# Mutating a minibinder against a bacterial HigA antidote protein

The surface covered by the binder was a largely helical face of a bacterial addiction module antidote protein of the HigA family. It mixed aromatic and leucine side chains with several glutamates and extended to a tryptophan at the end of the chain.

Target sequence: MAFTAIHPGAHLAEELDELGMSPAELARQLQVPTNQITGIMNGDRAITDDTALCLGHFFGTGPKFWLNLQNPDELRLAEPIW

Starting design: PMSLRLFVYYMYDLSRENPGLSPEEVYDIAKENAKKSPASKIRERLENDPEFKKKAIERFKKLLEALR

The predicted pose of the binder on its target:
């Protein structure tokens, strides 16, 4: 792994790649500025409560998931299983 | 498939909120919730990839073991 722990923006980038969707396209669907999405993906911005709500709705995981992923102390210990 | 890793982490999140569920029950809940997504590609992958289910449950069990 290039990382000891995976930043939630890296998870978002992986999802967009799997979907074949650009950050600009996601931003349009969430009705947020593109630089908000790219900032999260690059690790320059934290995921806010409002953004977590939007991402949870879009991915079907509910609002807490993306906030929980942002605070990943337990999950970083499991990264080697991948 | 929609990221196996993300889906498995979602299953873990659900299992913490719903203790006592089997891995298969956690998967069913995660799938039903993900099917509510407005993104048709997410819904189609869950319905059309039975190997995704097997891999998700396998990795979820390994995640639980790693975190014990």
């Amino acid at each position: 792994m290039a990382f000891t722990a995976i930043h939630p923006g890296a998870h978002l980038a992986e999802e967009l790649d799997e979907l074949g969707m650009s950050p600009a396209e996601l931003a349009r669907q969430l009705q947020v500025p593109t630089n908000q999405i790219t900032g999260i993906m690059n690790g320059d911005r934290a995921i806010t409560d409002d953004t977590a709500l939007c991402l949870g709705h879009f991915f079907g995981t509910g609002p807490k998931f993306w906030l929980n992923l942002q605070n990943p102390d337990e999950l970083r210990l499991a990264e080697p299983i991948w | 498939p929609m990221s196996l890793r993300l889906f498995v982490y979602y299953m873990y999140d659900l299992s913490r909120e719903n203790p006592g569920l089997s891995p298969e029950e956690v998967y069913d809940i995660a799938k039903e919730n993900a099917k509510k997504s407005p993104a048709s590609k997410i819904r189609e992958r869950l319905e059309n990839d039975p190997e995704f289910k097997k891999k998700a449950i396998e990795r979820f069990k390994k995640l639980l073991e790693a975190l014990r």

The 68-residue minibinder laid its first helix across this face, with the loop after helix 2 and parts of helix 3 supplying further contacts. Each round mutated the working design, meaning the best one so far, and was compared with it. All structures and binding outcomes here were computed, and none was checked by experiment.

## Round 1: P38A+I42T

Swapped into the working design, P38A+I42T impaired predicted binding. In the binder's loop after helix 2, Pro38 had rested against target His57 and Phe58, and Ile42 against Phe59. The variant could not be placed reliably on the target. Both mutations trimmed nonpolar surface, which may have left this aromatic patch poorly covered.

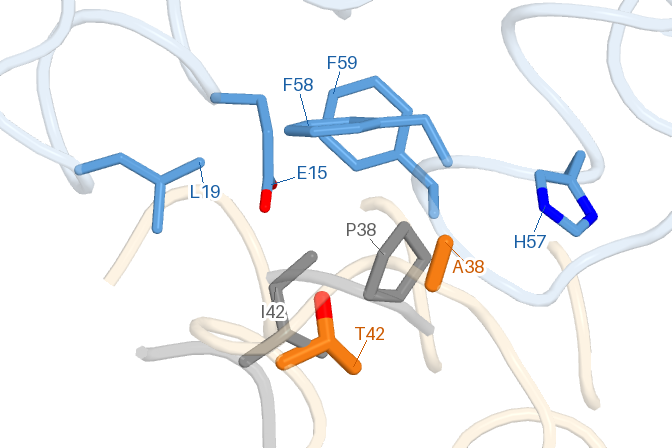
P38A+I42T beside target His57, Phe58 and Phe59, with old side chains gray, new ones orange and target residues blue. These views use one predicted model apiece and draw its polar contacts as dashes; some don't hold up in repeat predictions, and the text doesn't count them.

## Round 2: P1R+R5M+R59K

The P1R+R5M+R59K variant was predicted to bind far less tightly than the working design. Binder Pro1 had only grazed target Glu18, but Arg5 in helix 1 had lain against His11 and Trp82. Binder Arg59 in helix 3 had also contacted Trp82 and hydrogen-bonded to the Ile81 backbone. No dependable pose emerged. Removing the charge at position 5, near target glutamates, was one plausible cause.

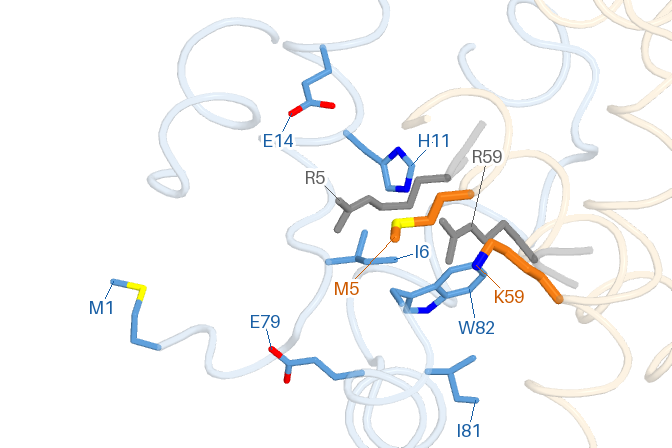
R5M and R59K near target His11, Glu14, Glu79, Ile81 and Trp82.

## Round 3: R16E+N33Q

Against the working design, R16E+N33Q came out weaker in the prediction. Binder Arg16 in helix 1 had formed a salt bridge with target Glu74, while Asn33 in helix 2 had merely brushed Gly60. The new binding mode was uncertain, but turning an attractive charge pair into a repulsive one seemed the likelier problem.

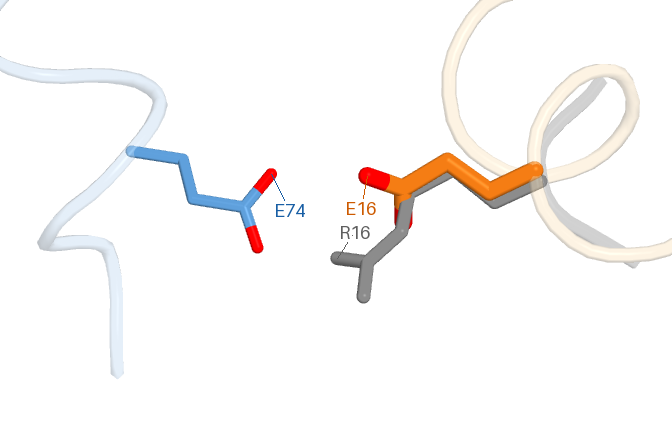
R16E and target Glu74, with the variant laid onto the earlier design's pose.

## Round 4: S3R+L6M+Y12N

S3R+L6M+Y12N weakened the modelled interaction. Binder Ser3 had hydrogen-bonded to target Glu15 through both backbone and side chain. In helix 1, Leu6 had nestled against target Glu15, Phe65 and Trp66, and Tyr12 had met Leu75 and hydrogen-bonded to Glu74. Each mutation changed the reach or shape of a contacting residue, and without a trustworthy pose none could be singled out.

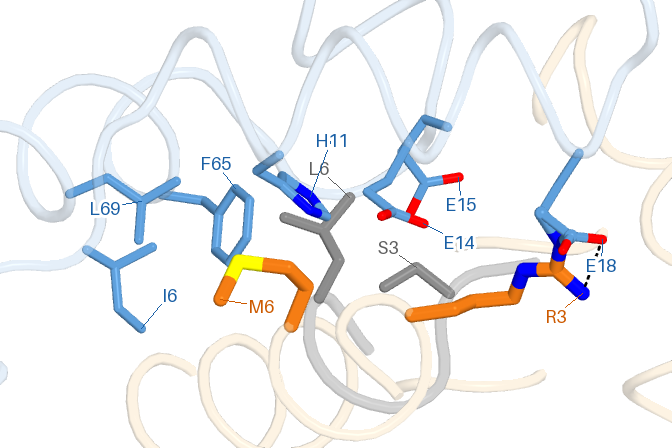
S3R and L6M near target His11, Glu15, Glu18 and Phe65.

## Round 5: R5L+R59F+L63M

R5L+R59F+L63M was flagged for a large predicted loss of affinity. It replaced both binder arginines flanking target Trp82, along with Leu63 in helix 3, which had contacted target Leu75 and Ile81. The complex could not be modelled with confidence. Phenylalanine has no side-chain donor for the hydrogen bond to Ile81, and losing both positive charges probably suited this acidic region badly.

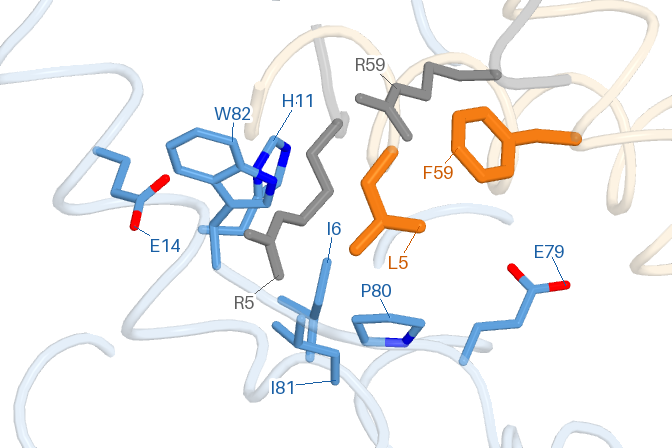
R5L and R59F around target His11, Glu79, Ile81 and Trp82.

## Round 6: Y10Q+E17Y

Introducing Y10Q+E17Y reduced predicted binding. Both positions lay in binder helix 1, where Tyr10 had leaned on target Thr61 and Phe65 and Glu17 had no consistent partner. The variant's placement was unresolved. Glutamine may have been a poor substitute for a ring beside Phe65, though the new tyrosine could also have contributed.

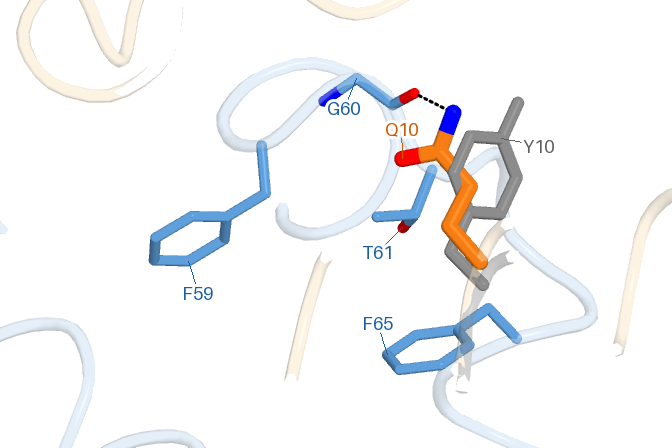
Y10Q next to target Thr61 and Phe65.

## Round 7: Y9Q

The complex with the Y9Q variant was predicted to be less tight. Binder Tyr9 had sat at the center of the interface, touching target His11, Phe65, Leu69, Leu75 and Trp82 and hydrogen-bonding to Glu79 and Trp82. This mutation alone left no reliable pose. Glutamine can make hydrogen bonds, so the missing piece was probably the broad ring that filled this mostly nonpolar pocket.

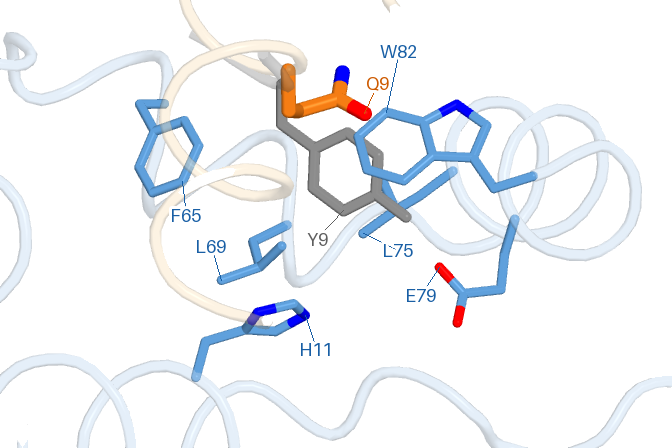
Y9Q among target His11, Phe65, Leu69, Leu75, Glu79 and Trp82.

## Round 8: P1S+Y10F+R59K

Compared with the working design, P1S+Y10F+R59K was computed to bind more strongly, and all three mutations were carried forward. Each new residue kept its predecessor's contacts: binder Ser1 skimmed target Glu18, Phe10 lay against Thr61 and Phe65, and Lys59 held the Ile81 backbone and touched Trp82. Binder Ser37 lost its packing against target Phe59.

These contacts did not explain the gain. They did suggest that position 10 could do without its hydroxyl, and that R59K was unlikely to have caused the loss in round 2 by itself.

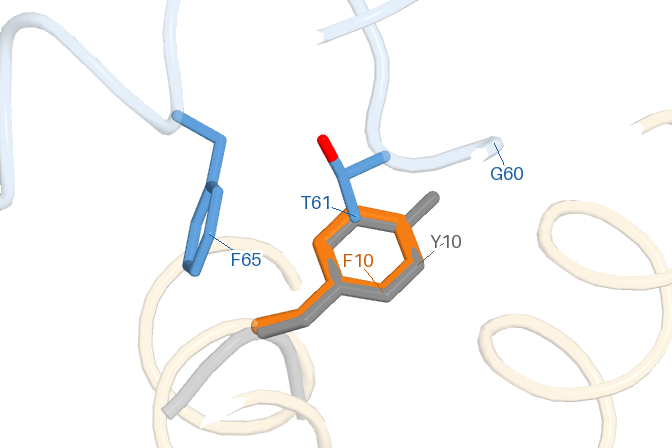
Y10F beside target Gly60, Thr61 and Phe65.

## Round 9: D13F

D13F strengthened the predicted interaction and joined the working design. In binder helix 1, Asp13 had touched target Phe65 and Asn68 and hydrogen-bonded to the latter. Phenylalanine gave up that bond, kept both neighbors and also reached target Leu69 and Leu75. Covering these leucines with a ring was apparently worth more than a hydrogen bond that required holding a charge beside nonpolar surface.

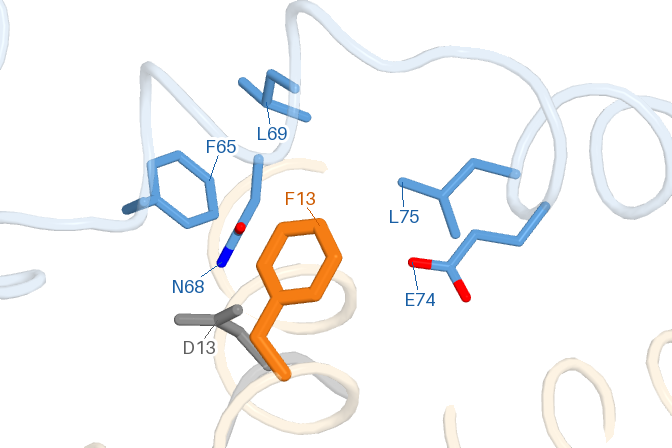
D13F with target Phe65, Asn68, Leu69 and Leu75.

## Round 10: E17D+P38R+L63H

The prediction for E17D+P38R+L63H pointed to a large affinity loss. Binder Asp17 turned a faint contact with target Lys64 into a salt bridge, and Arg38 added hydrogen bonds to His57 and the Phe58 backbone while keeping proline's packing. However, binder His63 retained only target Ile81, whereas leucine had also reached Ala78.

Despite some added packing elsewhere, binder Arg5 lost a salt bridge to target Glu79, Tyr9 lost Leu75, and Tyr12 lost its hydrogen bond to Glu74. The polar histidine may have unsettled this side of the interface enough to outweigh the new bonds.

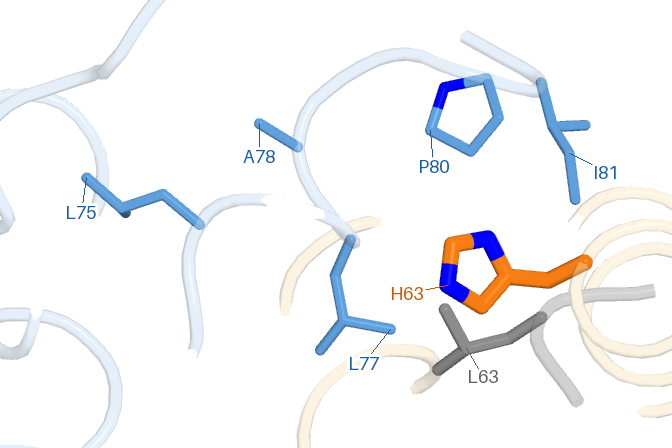
L63H near target Leu75, Ala78 and Ile81.

## Round 11: L21A+K62E

L21A+K62E left predicted binding about the same and was not kept. Binder position 21, in a loop, had no steady target contact as either residue. In helix 3, Lys62 had rested on target Ile81, which glutamate only grazed, and binder Tyr12 lost its hold on target Glu74. These contacts appeared dispensable in this setting.

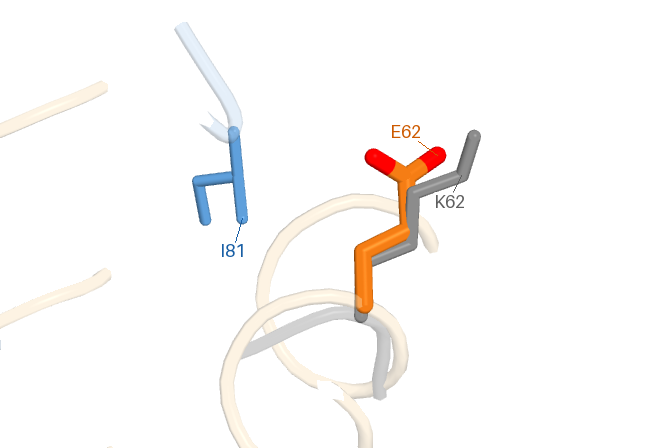
K62E beside target Ile81.

## Round 12: A34I

The A34I variant was expected to bind less tightly than the working design. In binder helix 2, Ala34 had made a backbone-to-backbone hydrogen bond with target Gly60. Isoleucine lost it and made only glancing contact with Phe59 and Gly60.

The neighboring binder loop rearranged its contacts: Ala39 replaced Ser37 in bonding to the target Phe58 backbone, and Ser37 replaced Ile42 against Phe59. Binder Tyr9 gained a bond to target Glu79 but left Phe65. The branched side chain probably kept the backbones from approaching closely.

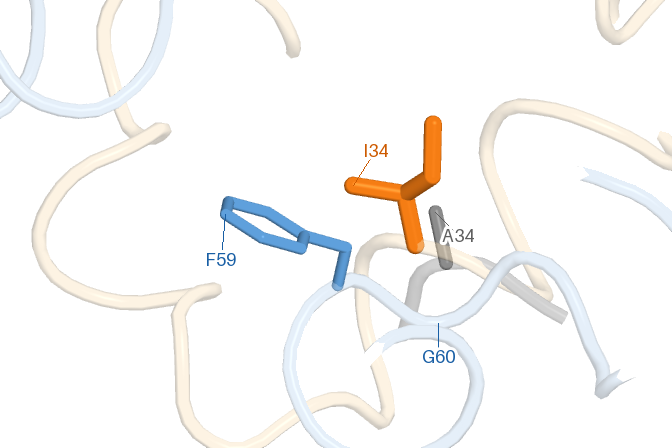
A34I next to target Phe59 and Gly60.

## Round 13: K35L+R45D

Relative to the working design, K35L+R45D gave stronger predicted binding, and both mutations were retained. Neither binder position, 35 in helix 2 or 45 in the following loop, contacted the target steadily before or after. Arg45's initial salt bridge with target Glu18 had already lapsed. Elsewhere, binder Ile42 gained packing against target Leu19, and Leu67 against Glu74. The benefit was presumably indirect and could not be assigned to either mutation.

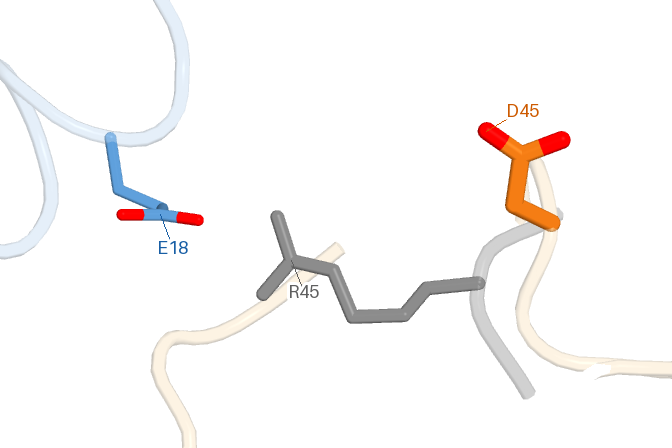
R45D and target Glu18.

## Round 14: R5E+E17L+K41R

R5E+E17L+K41R greatly weakened the modelled interaction. By now binder Arg5 formed salt bridges with target Glu14 and Glu79 as well as touching Trp82. Binder Glu17 had grazed target Lys64, and Lys41 in the loop had lain against Leu19. No credible pose was obtained. Placing a negative charge between glutamates was the clearest suspect, though it was not tested alone.

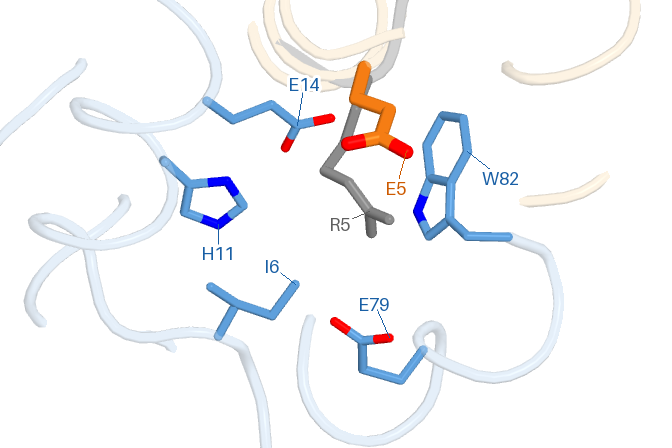
R5E near target Glu14, Glu79 and Trp82, with the variant laid onto the earlier design's pose.

## Round 15: R5E+A39G+L63Y

R5E+A39G+L63Y was flagged for a steep drop in predicted affinity. Besides reversing the charge at binder position 5, it removed the Ala39 methyl that touched target Phe58 and put a bulky ring where Leu63 had fitted against Leu75, Ala78 and Ile81. The pose was again uncertain. Every variant lacking Arg5 had fared much worse, consistent with a need for its charge, although each carried other mutations.

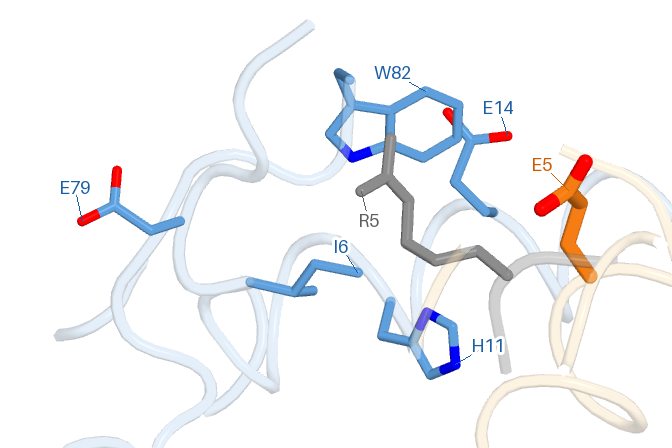
R5E among target His11, Glu14, Glu79 and Trp82.

## Round 16: M2A+K59Q+L63E

Placed in the working design, M2A+K59Q+L63E severely impaired predicted binding, leaving no well-defined complex. Binder Met2 had covered target Phe59 and Thr61, a reach that alanine lacks. Glutamine removed the charge of binder Lys59 beside target Ile81 and Trp82, while glutamate brought a charge to Leu63's nonpolar site. Any of these could have been costly.

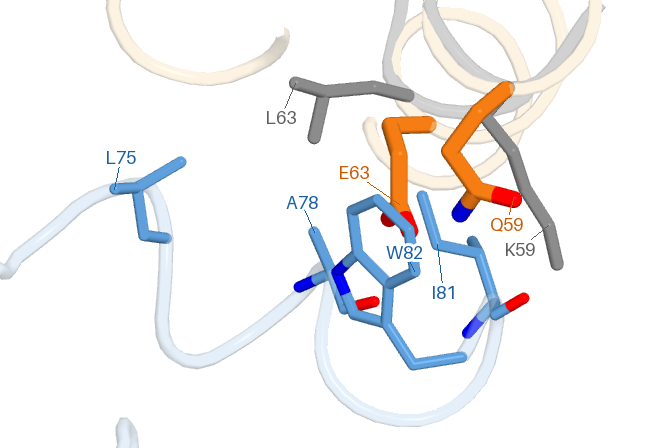
K59Q and L63E near target Leu75, Ala78, Ile81 and Trp82, with the variant laid onto the earlier design's pose.

## Round 17: F13S+E17Q

The complex with the F13S+E17Q variant was predicted to be much weaker, and its geometry was unreliable. Binder Phe13 had spanned target Phe65, Asn68, Leu69 and Leu75, while Glu17 had only brushed Lys64. Serine was probably too small and polar to cover that patch, in keeping with round 9, but a contribution from E17Q could not be excluded.

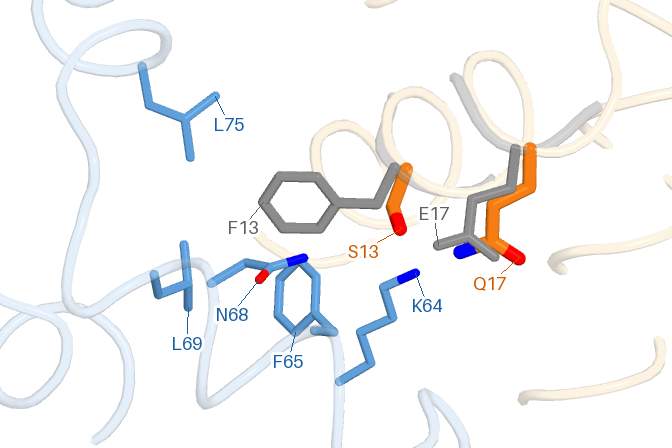
F13S+E17Q near target Lys64, Phe65, Asn68, Leu69 and Leu75.

## Round 18: E17F

Set against the working design, E17F was far weaker in the prediction. Binder position 17 exchanged a faint contact with target Lys64 for an equally faint one with Asn68. Binder Tyr9 gained a hydrogen bond to target Glu79, and Ile42 lost Leu19. Such small shifts did not account for so large a loss. The result also raised the possibility that replacing Glu17 had contributed to earlier setbacks.

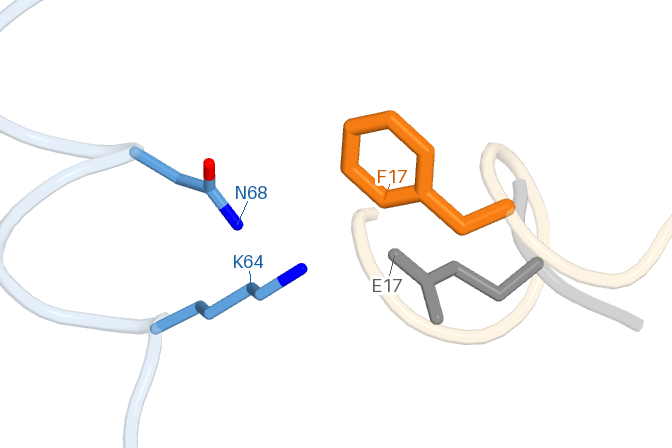
E17F near target Lys64 and Asn68.

## Round 19: S3K+V8L

S3K+V8L sharply weakened the computed interaction. Binder Ser3 had hydrogen-bonded to target Glu15, and Val8 in helix 1 had sat against Trp82. The variant had no convincing pose. As in round 4, a long basic residue may have been unable to reproduce serine's close bonding despite its complementary charge, or leucine may have crowded the tryptophan.

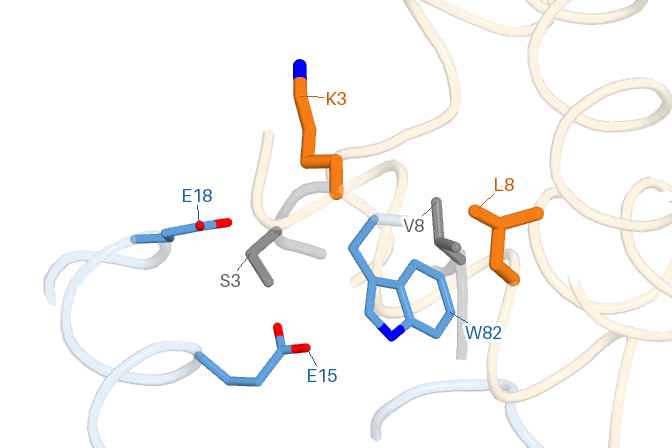
S3K+V8L near target Glu15, Glu18 and Trp82.

## The resulting design

The best design came from round 13 and carried P1S+Y10F+D13F+K35L+R45D+R59K. It was predicted to bind far better than the starting design, with a confidently modelled interface.

Final design: SMSLRLFVYFMYFLSRENPGLSPEEVYDIAKENALKSPASKIREDLENDPEFKKKAIEKFKKLLEALR

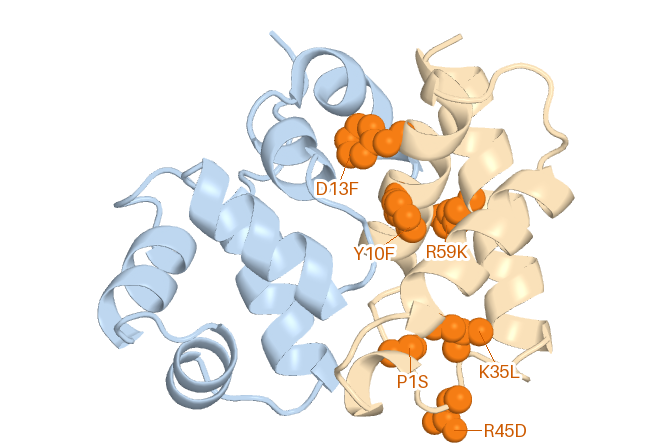
The whole final complex, with the target pale blue, the binder pale orange and side chains that differ from the start shown as orange spheres.

## What this target wants from a binder

The predictions favored an aromatic face on binder helix 1, with Tyr9 and Phe13 covering target Phe65, Leu69 and Leu75, supported by Leu6 and Phe10. They also favored a small residue at binder position 34, where the backbone met target Gly60. Positions 9, 13 and 34 were each tested by a single mutation.

Combined mutations gave less direct support for the surrounding contacts. The favored designs kept binder Arg5 between target Glu14 and Glu79, Arg16 opposite Glu74, and Ser3 against Glu15. They had lysine or arginine at binder position 59 and leucine at 63 beside the target's Ile81 and Trp82 end, while binder Pro38, Ala39 and Ile42 covered target His57, Phe58 and Phe59.

The predictions argued against acidic residues facing the target's glutamates, polar replacements in the nonpolar core, and bulk at binder position 34. They also favored leaving binder Glu17 in place, since every variant that replaced it fared worse despite its slight contact with the target.